Mutating a minibinder against the ribosomal silencing factor RsfS

The target, RsfS from Chloroflexota: MEGQTLVQVHPTSNEQDDPLALAHRILEIFEEKQAEDLLLLDMRPVTLIADYFLISTTTSARQSRAVIDEVATRIKQEMGTHPLGIHGHPESGWVIMDYGSVVVHVFDPERRAYYDLEGLWADAPVVVRVA

The starting binder, a 65-residue minibinder: MISEADRPRFEFIMFFMRRFVRYLSPERAEEEFRQVMDHYGGKFEDQSLVDELERLFEERLRRRQ

Predicted complex (target, then binder):
């Protein structure tokens, strides 16, 4: 057999082997859709449940839905992948887009501060922070 | 019945619970689940939901074996 036995350490599909590229592309889409307080965390040194968390803030349920729909559409078009699941609802102020190795969190401002997800994962290195 | 405030907390802890059980060793899953519950458990209006989440975690972890 050519190469080593591949051990999949992270929750990712074999059709996507560049989680960082996926995370950066989603971050770019967030910027285009005016999402704020963007934070890309490298989860690999602190946990095995994901490679990256991408955390963002939207100011309305309408913006949240638009961002979620745009990410799903453009990532499918450009990279051939879709979320394993989407959890939560724009009206609840916290939505998760689960891409396996990349987990995307979309908060309203109140829920971002209240749930303090970035405090829970404070030991994760910051790859990108855009205010 | 789960309140509007408690429902999102419950659902997102369920999200983490499923990944901890799926991808971590039992020992690591217990450690990371405890961190999540320490962070969010006190925020529940209905504290019986904390007990329920702990029971669900233990059941899922046991079934994986």
């Amino acid at each position: 057999m050519e190469g080593q036995t591949l051990v999949q350490v992270h929750p990712t599909s074999n059709e996507q082997d560049d989680p960082l590229a996926l995370a950066h592309r989603i971050l770019e889409i967030f910027e285009e859709k005016q999402a704020e307080d963007l934070l890309l965390l490298d989860m690999r040194p602190v946990t095995l449940i994901a490679d990256y968390f991408l955390i963002s803030t939207t100011t309305s349920a309408r913006q949240s839905r638009a961002v979620i729909d745009e990410v799903a559409t453009r990532i499918k078009q450009e990279m051939g992948t879709h979320p394993l699941g989407i959890h939560g609802h724009p009206e609840s102020g916290w939505v998760i887009m689960d891409y396996g190795s990349v987990v995307v969190h979309v908060f309203d401002p109140e829920r971002r501060a209240y749930y303090d997800l970035e405090g829970l994962w404070a030991d994760a290195p910051v790859v990108v922070r855009v205010a | 019945m789960i309140s509007e405030a408690d429902r999102p907390r419950f659902e997102f802890i369920m999200f983490f619970m499923r990944r901890f059980v799926r991808y971590l060793s039992p020992e690591r899953a217990e450690e990371e689940f405890r961190q999540v519950m320490d962070h969010y458990g006190g925020k529940f209006e209905d504290q019986s939901l904390v007990d329920e989440l702990e029971r669900l975690f233990e059941e899922r972890l046991r079934r994986r074996q």

The site combines a hydrophobic strand surface (Trp94, Ile96, Val103) beside acidic Asp98, a loop bearing Thr47 to Ile49, and a largely helical stretch from Tyr114 to Trp121. The binder's first helix lies across the strands, while its second reaches Thr47, Tyr115 and Leu120. All structures and outcomes here are computed predictions, untested by experiment. Each variant is compared with the current lead, initially the starting binder, and mutations are always in the binder.

1. Tyrosine in place of Phe20, with leucine in place of Glu32, is predicted to make the binder far less potent. In the lead, Phe20 rests on target Ile49 and Glu32 hydrogen-bonds to target Thr47, a bond leucine cannot make. The variant has no reliable modelled placement, so its contacts are unknown.

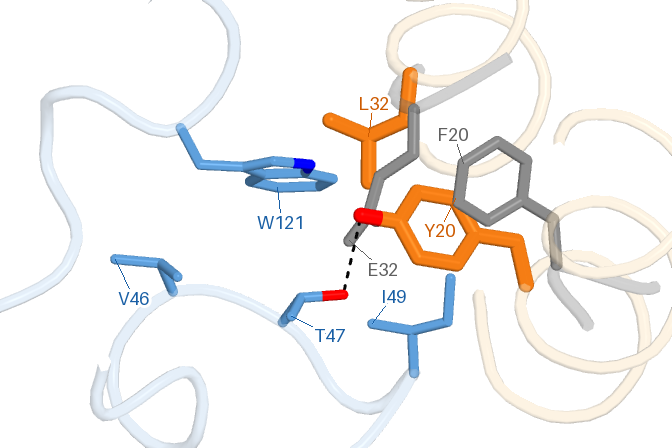
Tyrosine for Phe20 and leucine for Glu32 near target Thr47, Ile49 and Trp121, with old side chains gray, new ones orange and target residues blue. Only one of the repeated predictions is pictured each time, with dashes for its possible hydrogen bonds; a bond that most other predictions lack is treated as absent in the text.

2. For glycine in place of Ala5, phenylalanine in place of Arg9 and arginine in place of Phe15, the computed verdict is a large loss. The binder shifts. Gly5 gains a backbone hydrogen bond to target Tyr115, while Phe9 trades arginine's bond to Tyr114 for packing on Trp94. Arg15 abandons the target's His87, Ile96, Asp98 and Val103, suggesting that this largely nonpolar patch suits a ring better than a charge.

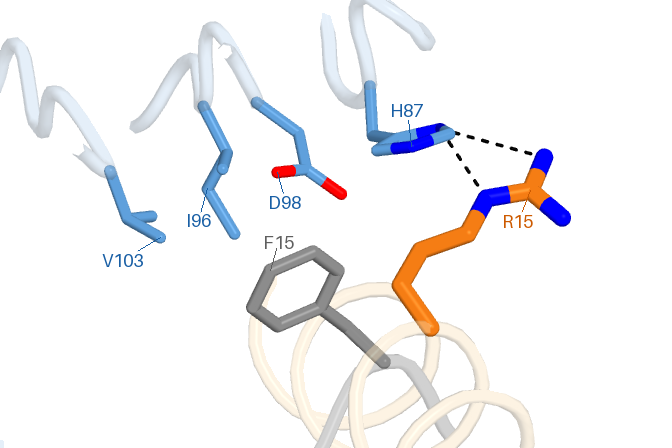
Arginine for Phe15, with target His87, Ile96, Asp98 and Val103.

3. Valine in place of Phe12, with lysine in place of Arg19, counts as neutral for predicted binding. Valine still touches target Trp94. Lysine gives up hydrogen bonds to the target backbone at Ile49 and Gly100 but keeps the Ile49 packing and the Asp98 salt bridge, which may matter more. The lead stands.

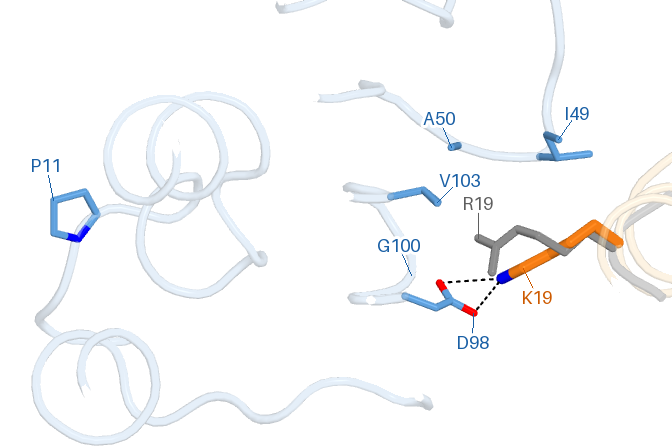
Lysine for Arg19, with target Ile49, Asp98 and Gly100.

4. With asparagine in place of Phe12, methionine in place of Phe20 and proline in place of Val36, predicted affinity falls sharply. No dependable arrangement emerges. Asparagine puts a polar group where a ring met target Trp94, and proline may disrupt the binder's second helix, but their effects cannot be separated from methionine's.

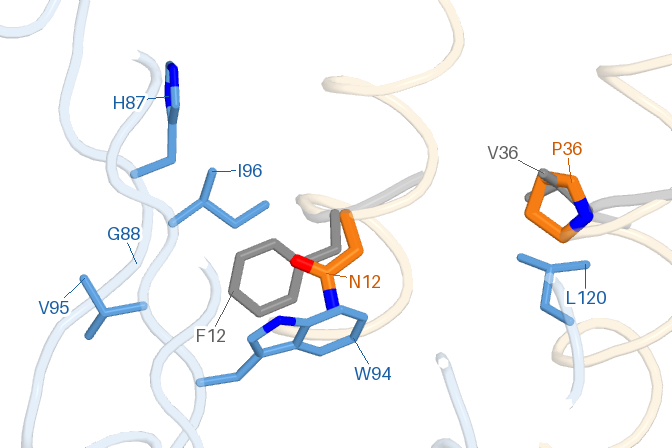
Asparagine for Phe12 and proline for Val36, overlaid on the lead's pose, with target Trp94, Ile96 and Leu120.

5. Arginine in place of Glu11, with glutamine in place of His39, has an unfavorable predicted effect on binding. Arg11 reaches target Gly88, where glutamate had no lasting contact. Gln39 stays against target Leu120 but loses histidine's packing and backbone hydrogen bond at Asp116. Either mutation could be responsible.

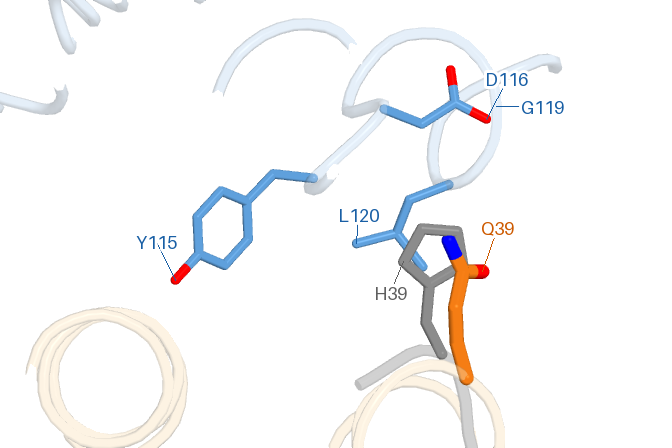
Glutamine for His39, with target Tyr115, Asp116 and Leu120.

6. Leucine in place of Phe15, with tyrosine in place of Glu32, is expected to weaken binding greatly. The complex cannot be modelled with confidence. Leucine may cover the target's Ile96 and Val103 less fully than a flat ring, and tyrosine replaces the carboxylate that bonded to target Thr47.

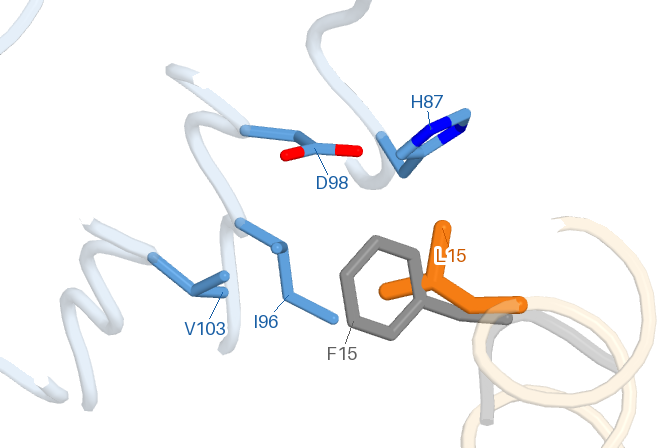
Leucine for Phe15, with target His87, Ile96, Asp98 and Val103.

7. Histidine in place of Phe12, with tyrosine in place of both Phe15 and Phe16, is computed to be a loss. His12 touches target Trp94 and Tyr115, Tyr15 hydrogen-bonds to Asp98, and Tyr16 adds packing on Leu120 and a hydrogen bond to Trp121. These gains do not explain the result, though burying polar groups may cost more than the new bonds repay.

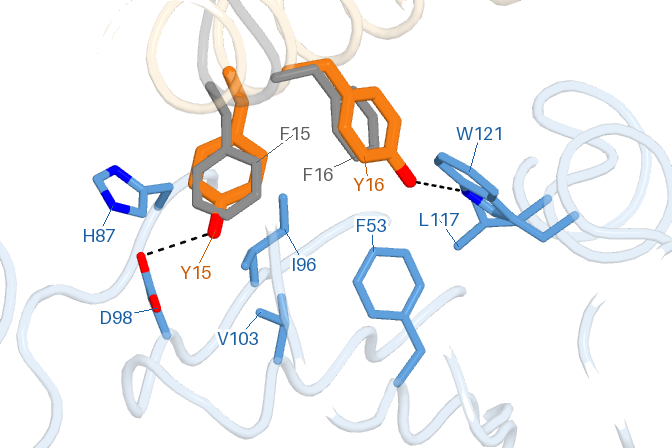
Tyrosines for Phe15 and Phe16, with target Phe53, Ile96, Asp98, Leu117 and Trp121.

8. Isoleucine in place of Arg9, phenylalanine in place of Arg19 and arginine in place of Tyr40 make a much poorer binder by prediction. The variant finds no convincing position. The old side chains all made polar links to the target: Arg9 to Tyr114, Arg19 to Asp98 and nearby backbone, and Tyr40 to the Tyr115 backbone. Tyr40 also packed on target Tyr115 and Leu120.

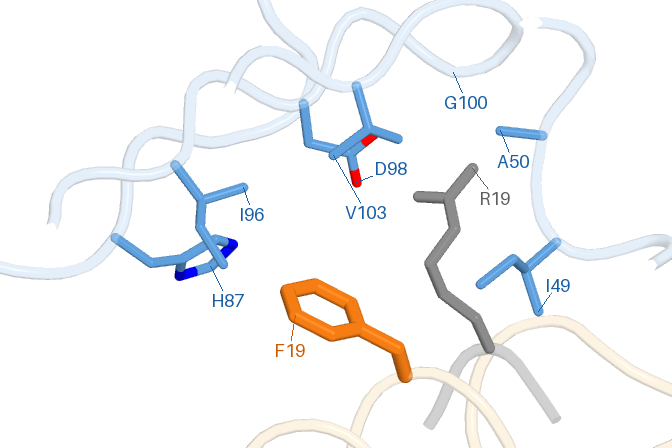
Phenylalanine for Arg19, with target Ile49, Ile96, Asp98 and Gly100.

9. With isoleucine in place of Phe12 and phenylalanine in place of Arg19, modelled affinity drops steeply. The binding geometry is uncertain. Since valine, a close relative of isoleucine, is tolerated at position 12 in variant 3, suspicion falls on Phe19, which cannot pair with target Asp98.

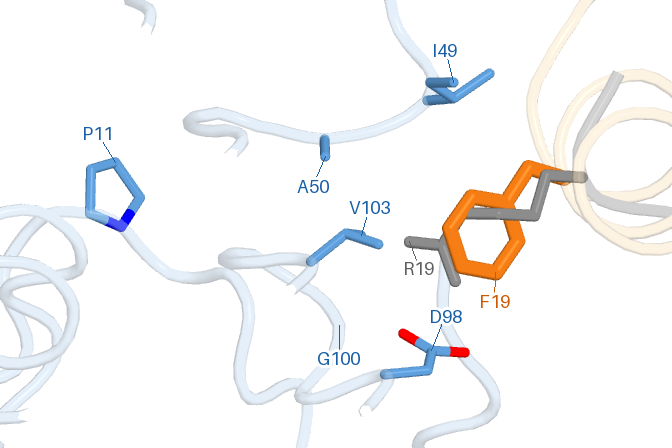
Phenylalanine for Arg19, with target Ile49, Asp98, Gly100 and Val103.

10. Lysine in place of Arg19, with alanine in place of Phe20, has a strongly favorable predicted effect. Lys19 keeps the links to target Asp98, Ile49 and Gly100, apart from the Ile49 hydrogen bond, while Ala20 only grazes Ile49. Binder Pro8 now meets target Trp94 and Tyr115, and Phe12 reaches His105, although Phe16 leaves Phe53 and Leu117. Lysine brings no gain in variant 3, so removing the bulky ring plausibly lets the helix settle better. This variant becomes the current lead.

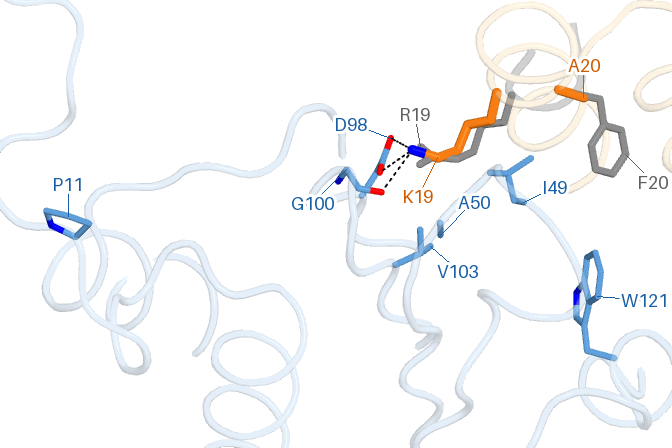
Lysine for Arg19 and alanine for Phe20, with target Ile49, Asp98, Gly100 and Trp121.

11. Isoleucine in place of Ala5, tryptophan in place of Phe12 and leucine in place of Lys19 are predicted to reduce potency severely. No trustworthy complex results. In the lead, Ala5 bonds through its backbone to target Tyr115, and Phe12 sits among target Trp94, Ile96, His105, Leu117 and Leu120. Tryptophan may overfill that pocket, and leucine cannot form the salt bridge to Asp98.

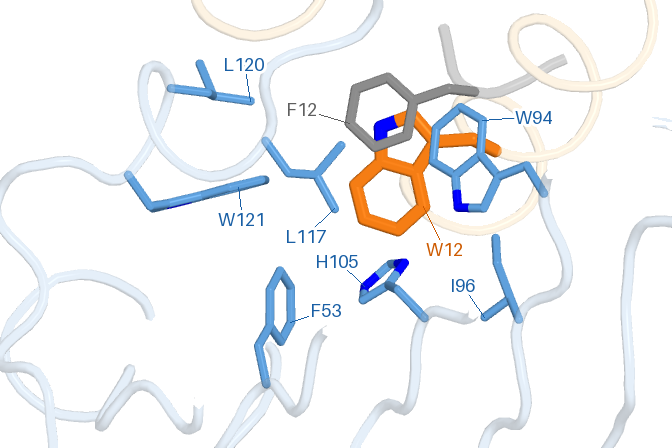
Tryptophan for Phe12, with target Trp94, Ile96, His105, Leu117 and Leu120.

12. For leucine in place of Pro8, proline in place of Arg9 and tyrosine in place of Phe12, the computed verdict is a gain. Leu8 extends its packing from target Trp94 and Tyr115 to Ser92 and Arg111. Tyr12 keeps the pocket contacts and adds a hydrogen bond to target Trp121. Pro9 still touches target Tyr115 but loses arginine's bond to Tyr114, whose backbone now bonds to binder Lys43. The credit cannot be divided, and all three mutations pass into the new lead.

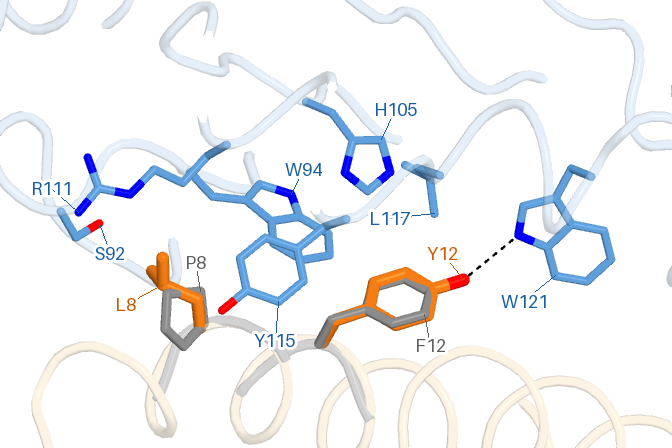
Tyrosine for Phe12 and leucine for Pro8, with target Ser92, Trp94, Arg111, Tyr115 and Trp121.

13. Leucine in place of Tyr23, with glutamine in place of His39, leaves predicted binding about the same. Leu23 rests on target Ile49 rather than Leu48. Gln39 preserves the hydrogen bonds to the target backbone at Tyr115 and Asp116 and the packing on Leu120, so an amide seems able to stand in for histidine in this setting. Neither mutation is kept.

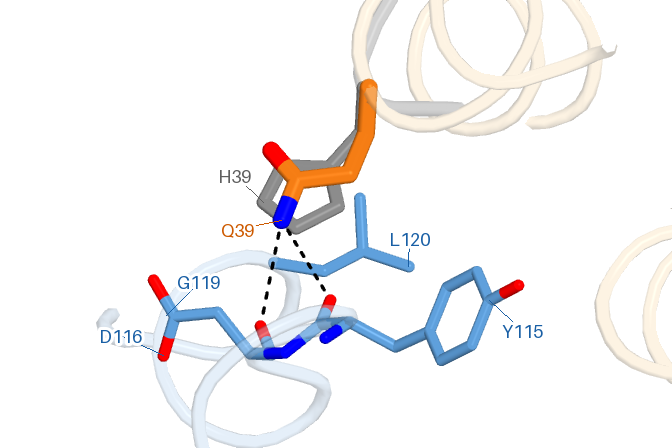
Glutamine for His39, with target Tyr115, Asp116, Gly119 and Leu120.

14. With arginine in place of Glu11 and phenylalanine in place of Ala20, expected affinity is far lower. Arg11 meets target Gly88, and Phe20 packs on Ile49 and Trp121. Meanwhile binder Ala5, Leu8 and Tyr12 lose contact with target Tyr115, Ser92 and His105, respectively. The restored ring may push the helix out of position, though Arg11, also present in variant 5, could share the blame.

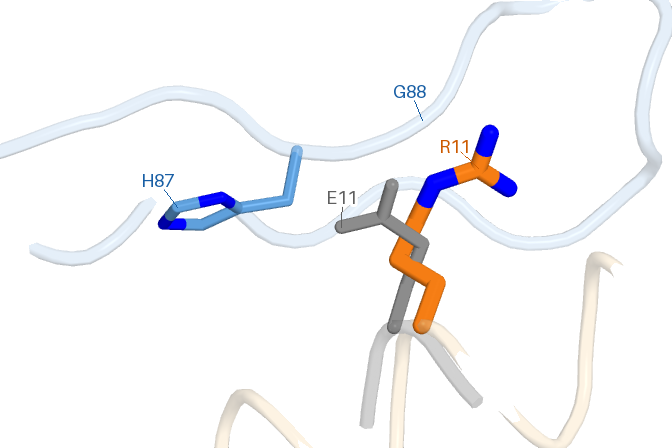
Arginine for Glu11, with target His87 and Gly88.

15. Asparagine in place of Pro9, arginine in place of Glu32 and lysine in place of Val36 have a strongly unfavorable computed effect. The binder's placement is unresolved. The mutations reverse the charge that faced target Thr47 and put polar side chains where nonpolar ones met target Tyr115 and Leu120, and any of these could contribute.

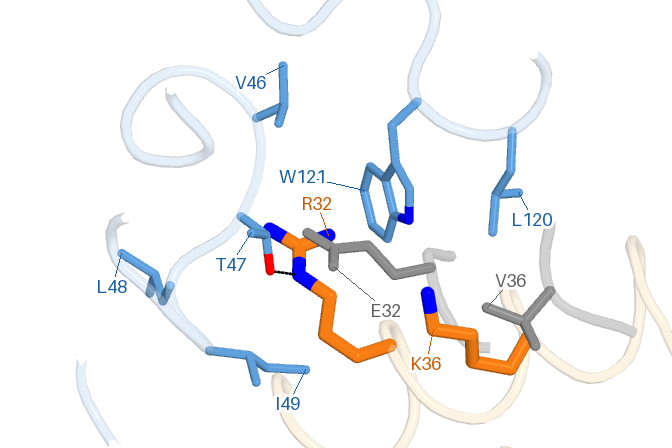
Arginine for Glu32 and lysine for Val36, with target Thr47, Ile49, Leu120 and Trp121.

16. Leucine in place of Ala5, arginine in place of Leu8 and methionine in place of Tyr12 are predicted to leave the binder much less potent. Leu5 retains the backbone bond to target Tyr115, but Arg8 loses Ser92 and Arg111, whose like charge may repel it. Met12 touches only target Trp94, giving up the rest of the pocket and the Trp121 hydrogen bond.

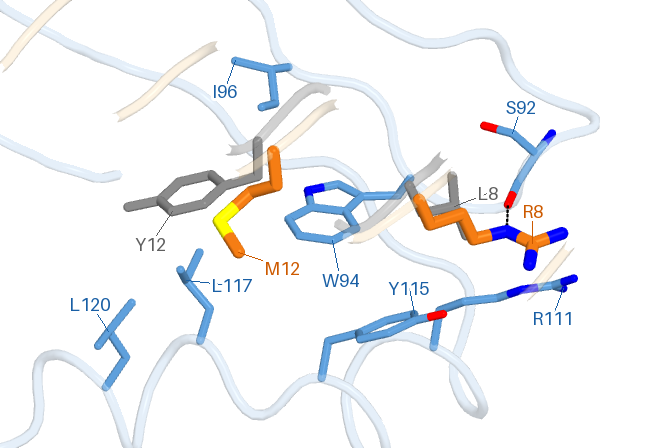
Methionine for Tyr12 and arginine for Leu8, with target Ser92, Trp94, Ile96, Arg111 and Leu117.

The best design is variant 12, which carries Leu8, Pro9, Tyr12, Lys19 and Ala20. It has a confidently modelled interface and is predicted to bind far better than the starting binder.

Its sequence: MISEADRLPFEYIMFFMRKAVRYLSPERAEEEFRQVMDHYGGKFEDQSLVDELERLFEERLRRRQ

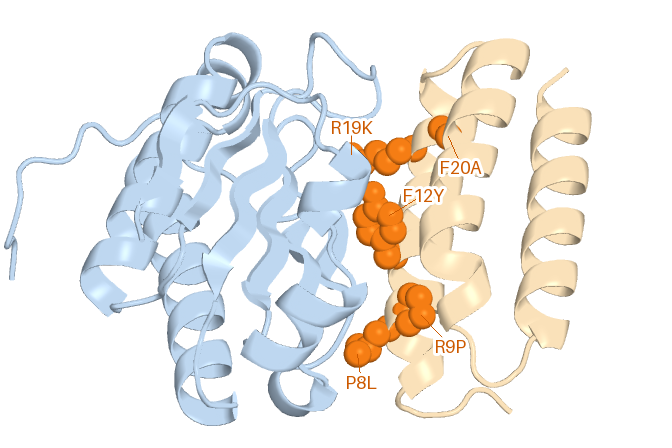
The final complex, with the target pale blue, the binder pale orange and side chains that differ from the start as orange spheres.

The predictions favor a mostly hydrophobic face on the binder's first helix. This means leucine at 8 against target Trp94 and Tyr115, tyrosine at 12 filling the pocket and bonding to Trp121, phenylalanine at 15 over Ile96 and Val103, and phenylalanine at 16 against Ile49 and Trp121. They also favor a positive charge at 19 for target Asp98 and a small side chain at 20. On the second helix, they support keeping Glu32 for target Thr47, nonpolar Val36 for Leu120, and His39 (or glutamine), Tyr40 and Lys43 to bond with the target backbone from Tyr114 to Asp116.

Choices to avoid, by the same predictions, are an uncharged residue at 19, bulk at 20, arginine at 8 or 11, and replacement of Phe15 or Glu32. Because every variant combines mutations, these preferences remain inferences about individual positions.